A tyrosine on one strand of the target stood out in this site, with a helix on either hand and a loop of the starting binder gathered around its ring. The target was the transcription activator effector binding protein from Hyphomicrobium, possibly a single domain of it, and the design was a 79-residue minibinder. Every structure and outcome here was predicted by a model, and no binding was measured.

Target sequence: MDNPHSILLYLRPTRLIYVRARGCYVDMIPKAWNRLFQLLDANGLYASLGRGYGLAHDNPLVVGPQNCRYDACVEIRSGLEERSLRAFGITTLQGGAYARRRLSGSYDHMRSAVQDVYSEFTPLPGLCFDENRPVVSIYVDNPNCFAERDLRSDICVPVIADDESIHPRLAVSA

Starting binder: MSYRVAVELNGQIVYIEIDDDDPANAVVALAFSLDPDLLTPEEREIIAEFLRKFLSGEDLTDEDLEAVRRIGRAARRRQ

This is the structural model for those sequences.
Amino acid sequence: MDNPHSILLYLRPTRLIYVRARGCYVDMIPKAWNRLFQLLDANGLYASLGRGYGLAHDNPLVVGPQNCRYDACVEIRSGLEERSLRAFGITTLQGGAYARRRLSGSYDHMRSAVQDVYSEFTPLPGLCFDENRPVVSIYVDNPNCFAERDLRSDICVPVIADDESIHPRLAVSA
Amino acid sequence: MSYRVAVELNGQIVYIEIDDDDPANAVVALAFSLDPDLLTPEEREIIAEFLRKFLSGEDLTDEDLEAVRRIGRAARRRQ
């Protein structure tokens, strides 16, 4: 009965560097992250970065599984030089409202969770999936600081008011 | 850490999580919880536009957030 995406979360726009993979999310997510880590190591960037994010741009039920785009991303902290970032894509996490599901345990579950969200997500009443923004994975905890079973990750589905059916209370004419 | 605030959205109770790392979520929860009877017409327009931006996928600026905080303080004084 409970909706696992019953929590609304505001995500602030965040500058990210990324590596893109194309294909089935289950297969491509680990490959994208391995490539990102290789590039980060090759460019000496590990100490200067913030939180990890995953951006799933395509619904596999719409475009076909092999046509999906996924970005493995890390947050850029201020002060990094543009030259050190040339090996990466650069983007900004789109801000706004998201419906969040928190998961605990190994981050390996994220690849299935990302693929499955497109068939399992049920919007909160009055909200719908915003097709103009990607589904966002947040890797909340540093795996070096927590036991694997205690790692937190979020799947955040972008949401928008459907048909303007959700309103703040508005001033009524006198 | 974080906690959840229950707010009403289109007749349904939803939760907004307030995270220590991003106080913007507390401002969003405040905007949903304000009693319009404690607001001036101008303040209602500001809150309505803020919530429209949030639910339309638009970014919330620091100016947007501060305006809601000021309105919240004014409303509390009117109680």

That tyrosine was target Y10. Nearby, the binder's second strand paired with the backbone of target L8, while binder L9 lay against target L127 and I166. Each mutant was made from, and compared with, the best design so far, called the template.

## Mutant 1: L60->Q

The change L60->Q, in the loop before the binder's third helix, was computed to be strongly unfavorable. The leucine had rested against target Y10 and hydrogen-bonded to it through its backbone. With glutamine, the binder could not be placed reliably, so there were no new contacts to interpret. A polar amide was probably a poor substitute for hydrocarbon beside the ring.

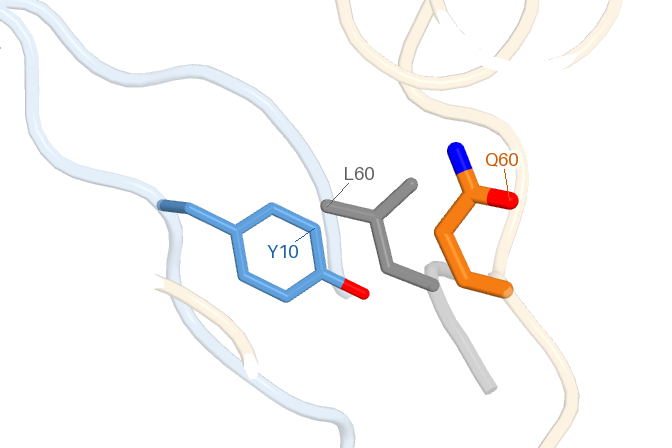
Binder L60->Q beside target Y10, with the old side chain in gray, the new one in orange and the target in blue. Each close-up shows one of several predicted models, with close polar atoms joined by dashes; a bond that most other predictions lack is treated as absent in the text.

## Mutant 2: L55->V

In the binder's second helix, L55->V left predicted binding about the same and was not kept. Valine preserved the backbone hydrogen bond to target A161 and the contact with I166, and added packing against target L127 and A161. Elsewhere, binder D59 lost its hydrogen bond to target G95. A smaller aliphatic side chain appeared adequate for this nonpolar patch.

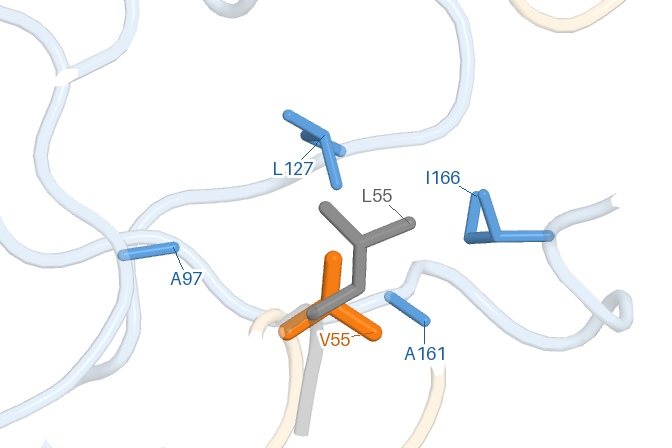
Binder L55->V among target A97, L127, A161 and I166.

## Mutant 3: S33->N

With S33->N in its first helix, the binder was predicted to bind more tightly, and this mutant became the template. Neither serine nor asparagine touched the target consistently. The binder shifted position, giving up the backbone bond from its E17 to target L8 and the contact of its L51 with target P168. The contacts did not explain the gain.

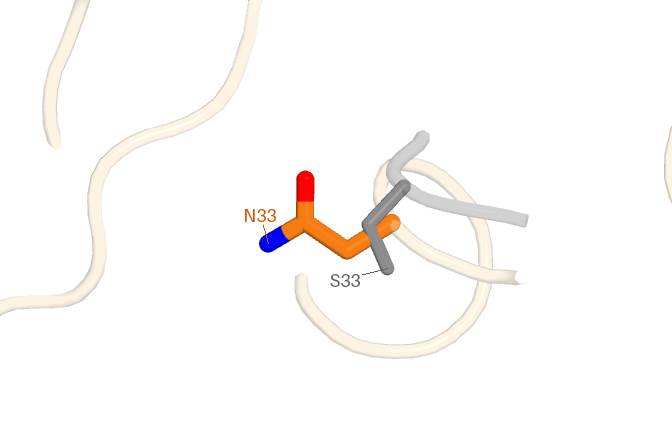
Binder S33->N, with no target residue near enough to draw.

## Mutant 4: Q12->L

Q12->L, on the binder's second strand, gave a mutant predicted to bind much more weakly. Both side chains lay against target P125, but the binder moved, forming a salt bridge from its E8 to target R169 and returning its L51 to target P168. These additions offered no clear reason for the drop, a reminder that extra contacts need not improve a design.

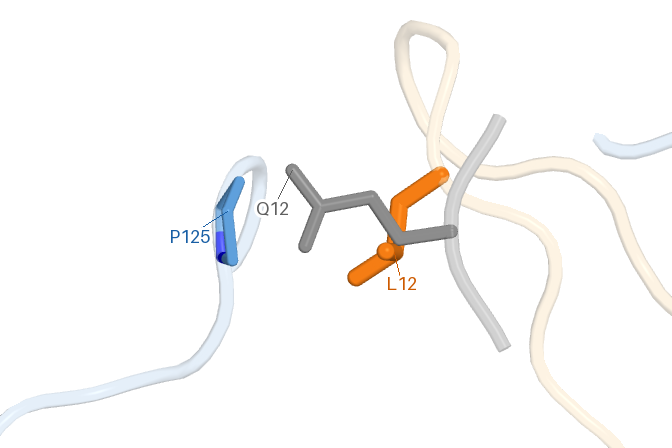
Binder Q12->L next to target P125.

## Mutant 5: L9->R

On the binder's first strand, L9->R was computed to be highly unfavorable. The leucine had met target L127, whereas arginine lay against target P125 and G126 in a shifted complex. New contacts formed with target I166, H167 and R169, but binder R4 left target I7 and binder Q12 left target P125. A charged group likely suited the nonpolar surface poorly enough to force the rearrangement.

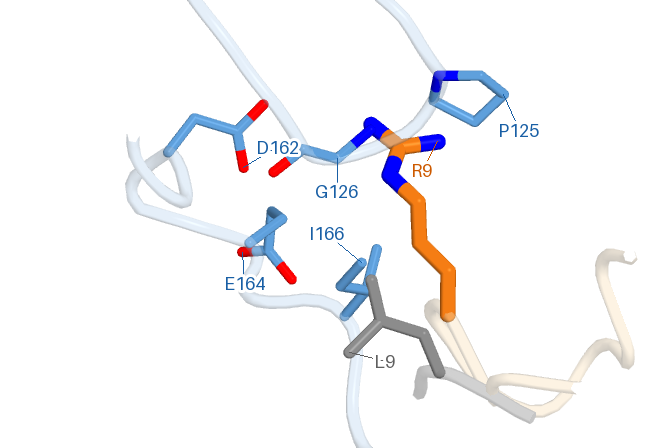
Binder L9->R near target P125, G126 and I166, with the old binder superimposed on the new pose.

## Mutant 6: L60->I

The binder loop change L60->I was computed to be neutral, and the template stayed as it was. Isoleucine reproduced both the packing and the backbone hydrogen bond with target Y10, although binder D59 slipped away from target P13. The position seemed to accept different branching when size and hydrophobicity were preserved.

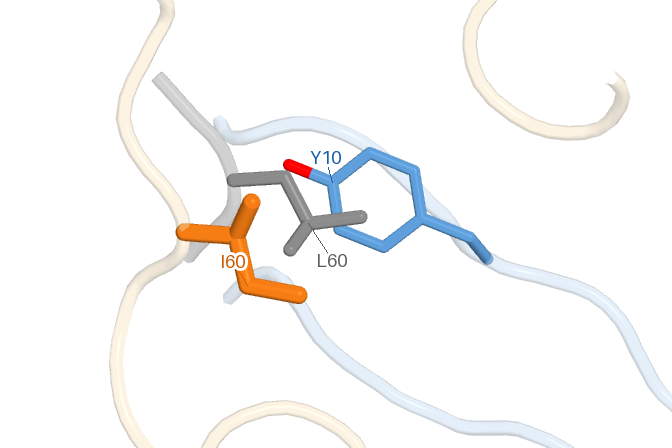
Binder L60->I alongside target Y10.

## Mutant 7: G57->L

A binder carrying G57->L, in the loop after the second helix, was predicted to bind more weakly. Glycine had only grazed target G95, G96 and R133, and leucine merely brushed target D130, N132, R133 and I160. The added bulk found no firm partner, and it may have restricted a turn that relied on glycine's backbone freedom.

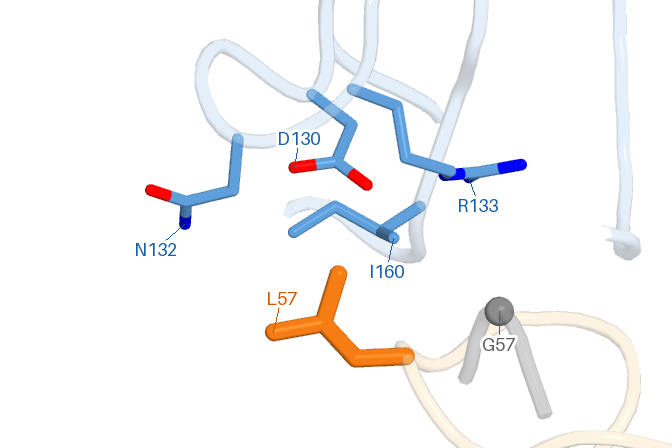
Binder G57->L near target D130, N132, R133 and I160.

## Mutant 8: F54->A

F54->A, in the binder's second helix, was computed to be very unfavorable. The phenylalanine had spanned target L8, L9, Y10, G96 and A97, while alanine made only a backbone hydrogen bond to A97. Binder L55 also lost its backbone bond to target A161, though binder E17 regained its own to target L8. A methyl group presumably left too much of this hollow unfilled.

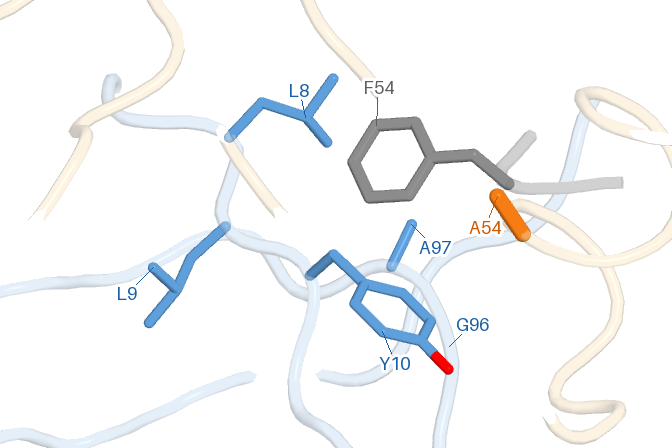
Binder F54->A with target L8, L9, Y10, G96 and A97.

## Mutant 9: L60->Y

Much weaker binding was predicted for the binder loop change L60->Y. Tyrosine retained leucine's packing and backbone hydrogen bond with target Y10, and binder E17 again paired with the backbone of target L8, so the contacts did not account for the result. Since isoleucine had been tolerated, the ring's bulk or its polar hydroxyl may have been the problem.

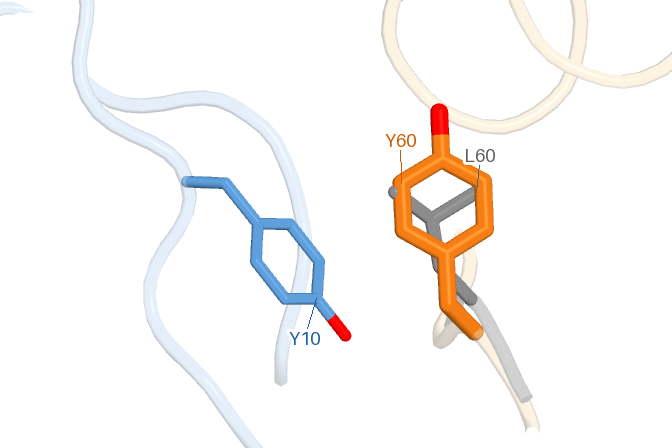
Binder L60->Y beside target Y10.

## Mutant 10: L60->R

At the same binder position, L60->R was computed to be strongly unfavorable. Where leucine had sat against target Y10, arginine yielded no dependable model of the complex, just as glutamine had. Together, the variants suggested that this spot needed a medium-sized aliphatic side chain.

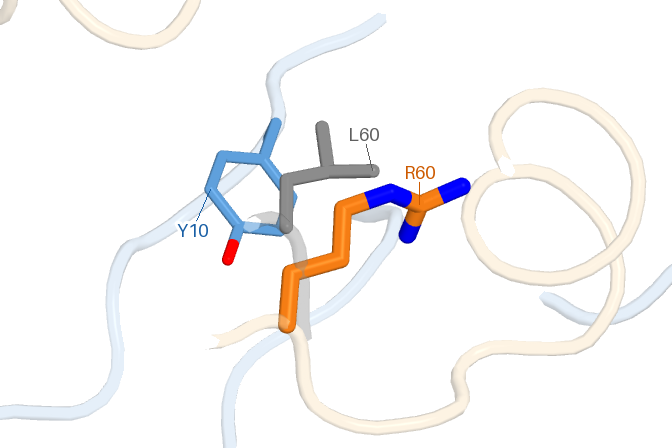
Binder L60->R shown with target Y10.

## Mutant 11: V14->E

The mutant with V14->E on the binder's second strand was predicted to bind far more weakly. In the template, valine had touched target P125, and glutamate touched target L124 instead. The carboxylate gained no salt bridge, so it probably paid for shedding water beside nonpolar residues. Glutamate also generally suits a strand less well than valine does.

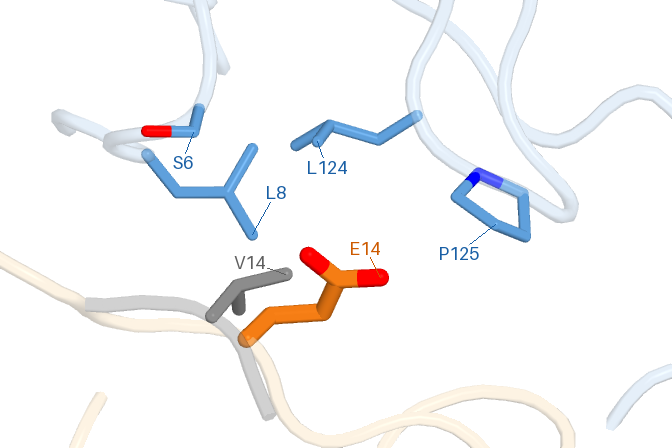
Binder V14->E among target S6, L8, L124 and P125.

## Mutant 12: D59->A

D59->A, in the loop between the binder's second and third helices, was computed to be favorable and joined N33 in the template. Aspartate had leaned on target P13 and hydrogen-bonded to the backbone of target G95. Alanine gave up that bond and simply nestled against both residues. The bond may not have repaid the cost of partly burying a charge.

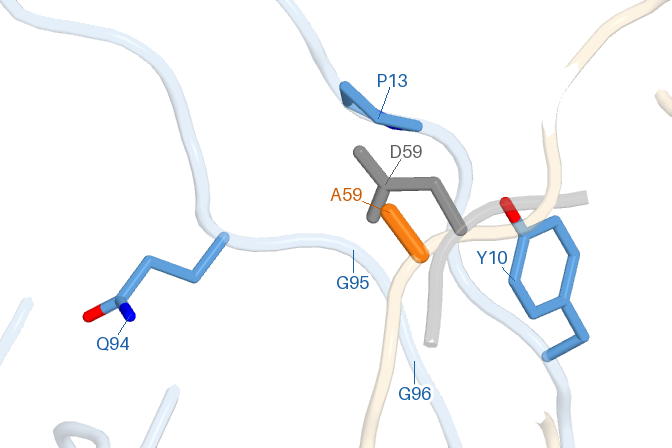
Binder D59->A near target Y10, P13, Q94, G95 and G96.

## Mutant 13: L9->V

Shortening a side chain on the binder's first strand with L9->V led to weaker predicted binding. Leucine had bridged target L127 and I166, but valine scarcely reached target P125 and L127. Binder L55 lost its hold on target I166 too. Taken with the arginine mutant, this implied that the position needed length as well as nonpolar character.

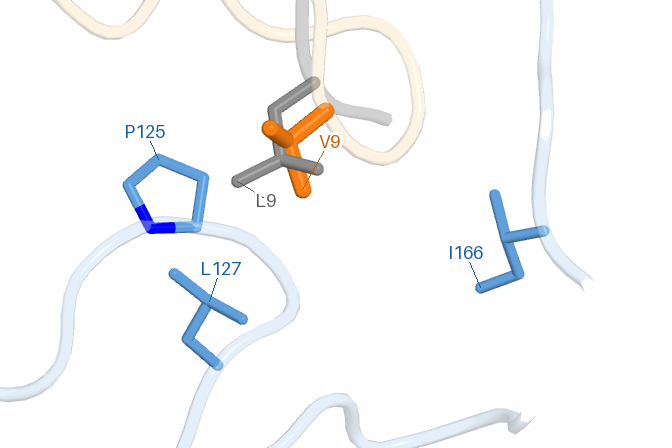
Binder L9->V with target P125, L127 and I166.

## Mutant 14: L65->F

After L65->F in its third helix, the binder was predicted to bind more tightly, and the change was carried forward. Leucine had made no lasting contact with the target, whereas phenylalanine reached target Y10. Binder D22 also gained a salt bridge to target R12, while binder A24 left that arginine and binder A59 left target P13 and G95. The larger aromatic side chain plausibly helped by enclosing the tyrosine more fully.

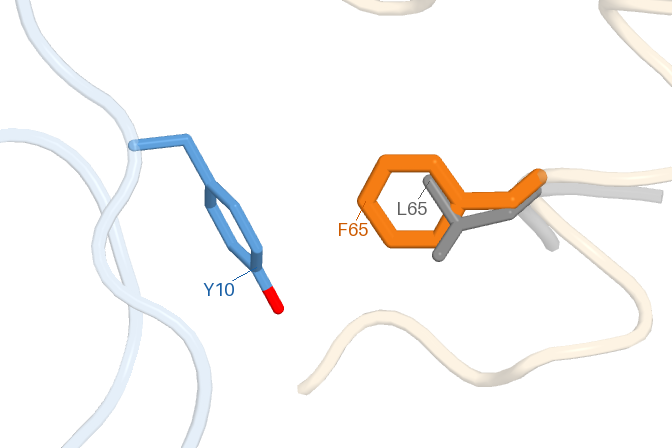
Binder L65->F next to target Y10.

## Mutant 15: F54->L

F54->L, in the binder's second helix, made no appreciable difference to predicted binding, and the template kept phenylalanine. Leucine held on to target Y10 and A97 but not L8 or G96. Binder N10 gained a contact with target G126, while binder L9 and L55 left target I166 and binder V14 left target L8. Set against alanine, this suggested that hydrophobic bulk mattered more here than aromaticity.

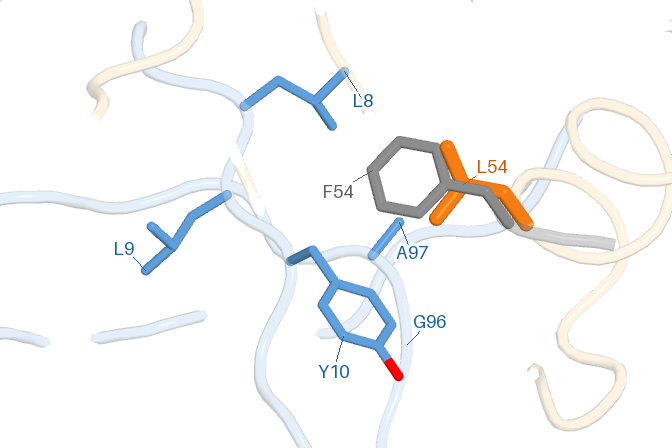
Binder F54->L among target L8, L9, Y10, G96 and A97.

## Mutant 16: V28->L

In the binder's first helix, V28->L was computed to be unfavorable. Valine had fitted against target Y10, yet the longer leucine hardly touched it. Binder L55 lost contact with target I166, and new contacts from binder N10 to target G126 and binder F54 to target L9 did not compensate. The space beside the tyrosine seemed better matched to valine's compact shape.

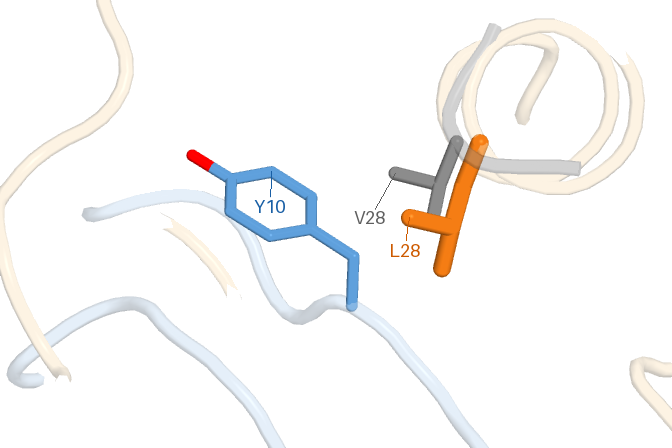
Binder V28->L alongside target Y10.

## Mutant 17: L55->W

With L55->W in its second helix, the binder was predicted to bind much more weakly. Tryptophan spread across target L8, A97, L127 and A161, but lost leucine's backbone hydrogen bond to A161 and its contact with target I166. The neutral valine had preserved both, so the large indole probably pushed the backbones apart.

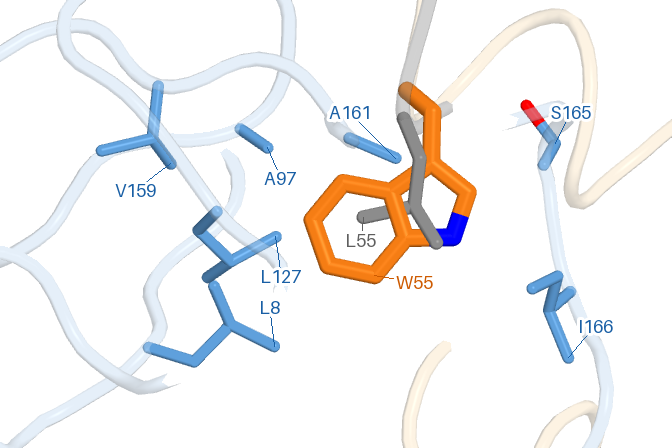
Binder L55->W near target L8, A97, L127, A161 and I166.

## The resulting design

The best design was mutant 14, which carried S33->N/D59->A/L65->F. It was predicted to bind far more tightly than the starting binder, and its interface was modelled with confidence.

Final binder: MSYRVAVELNGQIVYIEIDDDDPANAVVALAFNLDPDLLTPEEREIIAEFLRKFLSGEALTDEDFEAVRRIGRAARRRQ

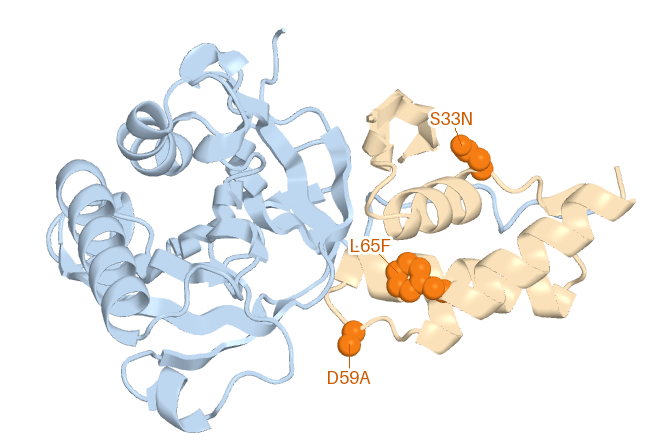
The whole final complex, with the target in pale blue, the binder in pale orange and the side chains from S33->N/D59->A/L65->F as orange spheres.

## What the target wanted

The predictions favored a close-fitting, mostly nonpolar enclosure of target Y10, built from binder A24, N25, V28, F54, L60 and F65. On the binder, position 60 did best with leucine or isoleucine, 54 with phenylalanine or leucine, 28 with compact valine, and 65 with a phenylalanine able to reach the ring.

At the patch around target L127 and I166, they favored leucine at binder position 9, and leucine or valine at 55 with its backbone bond to target A161 intact. Along the binder strand that paired with target L8, V14 and Q12 fared better than their replacements. Alanine was preferred at binder position 59, glycine at 57 and, for unclear reasons, asparagine at 33. Salt bridges from binder E17 to target R100 and R102, and from binder D22 to target R12, were present but never tested directly.

The changes the predictions warned against were charge at binder positions 9, 14 or 60, glutamine or tyrosine at 60, leucine at 12, too small a side chain at 9 or 54, and added bulk at 28, 55 or 57.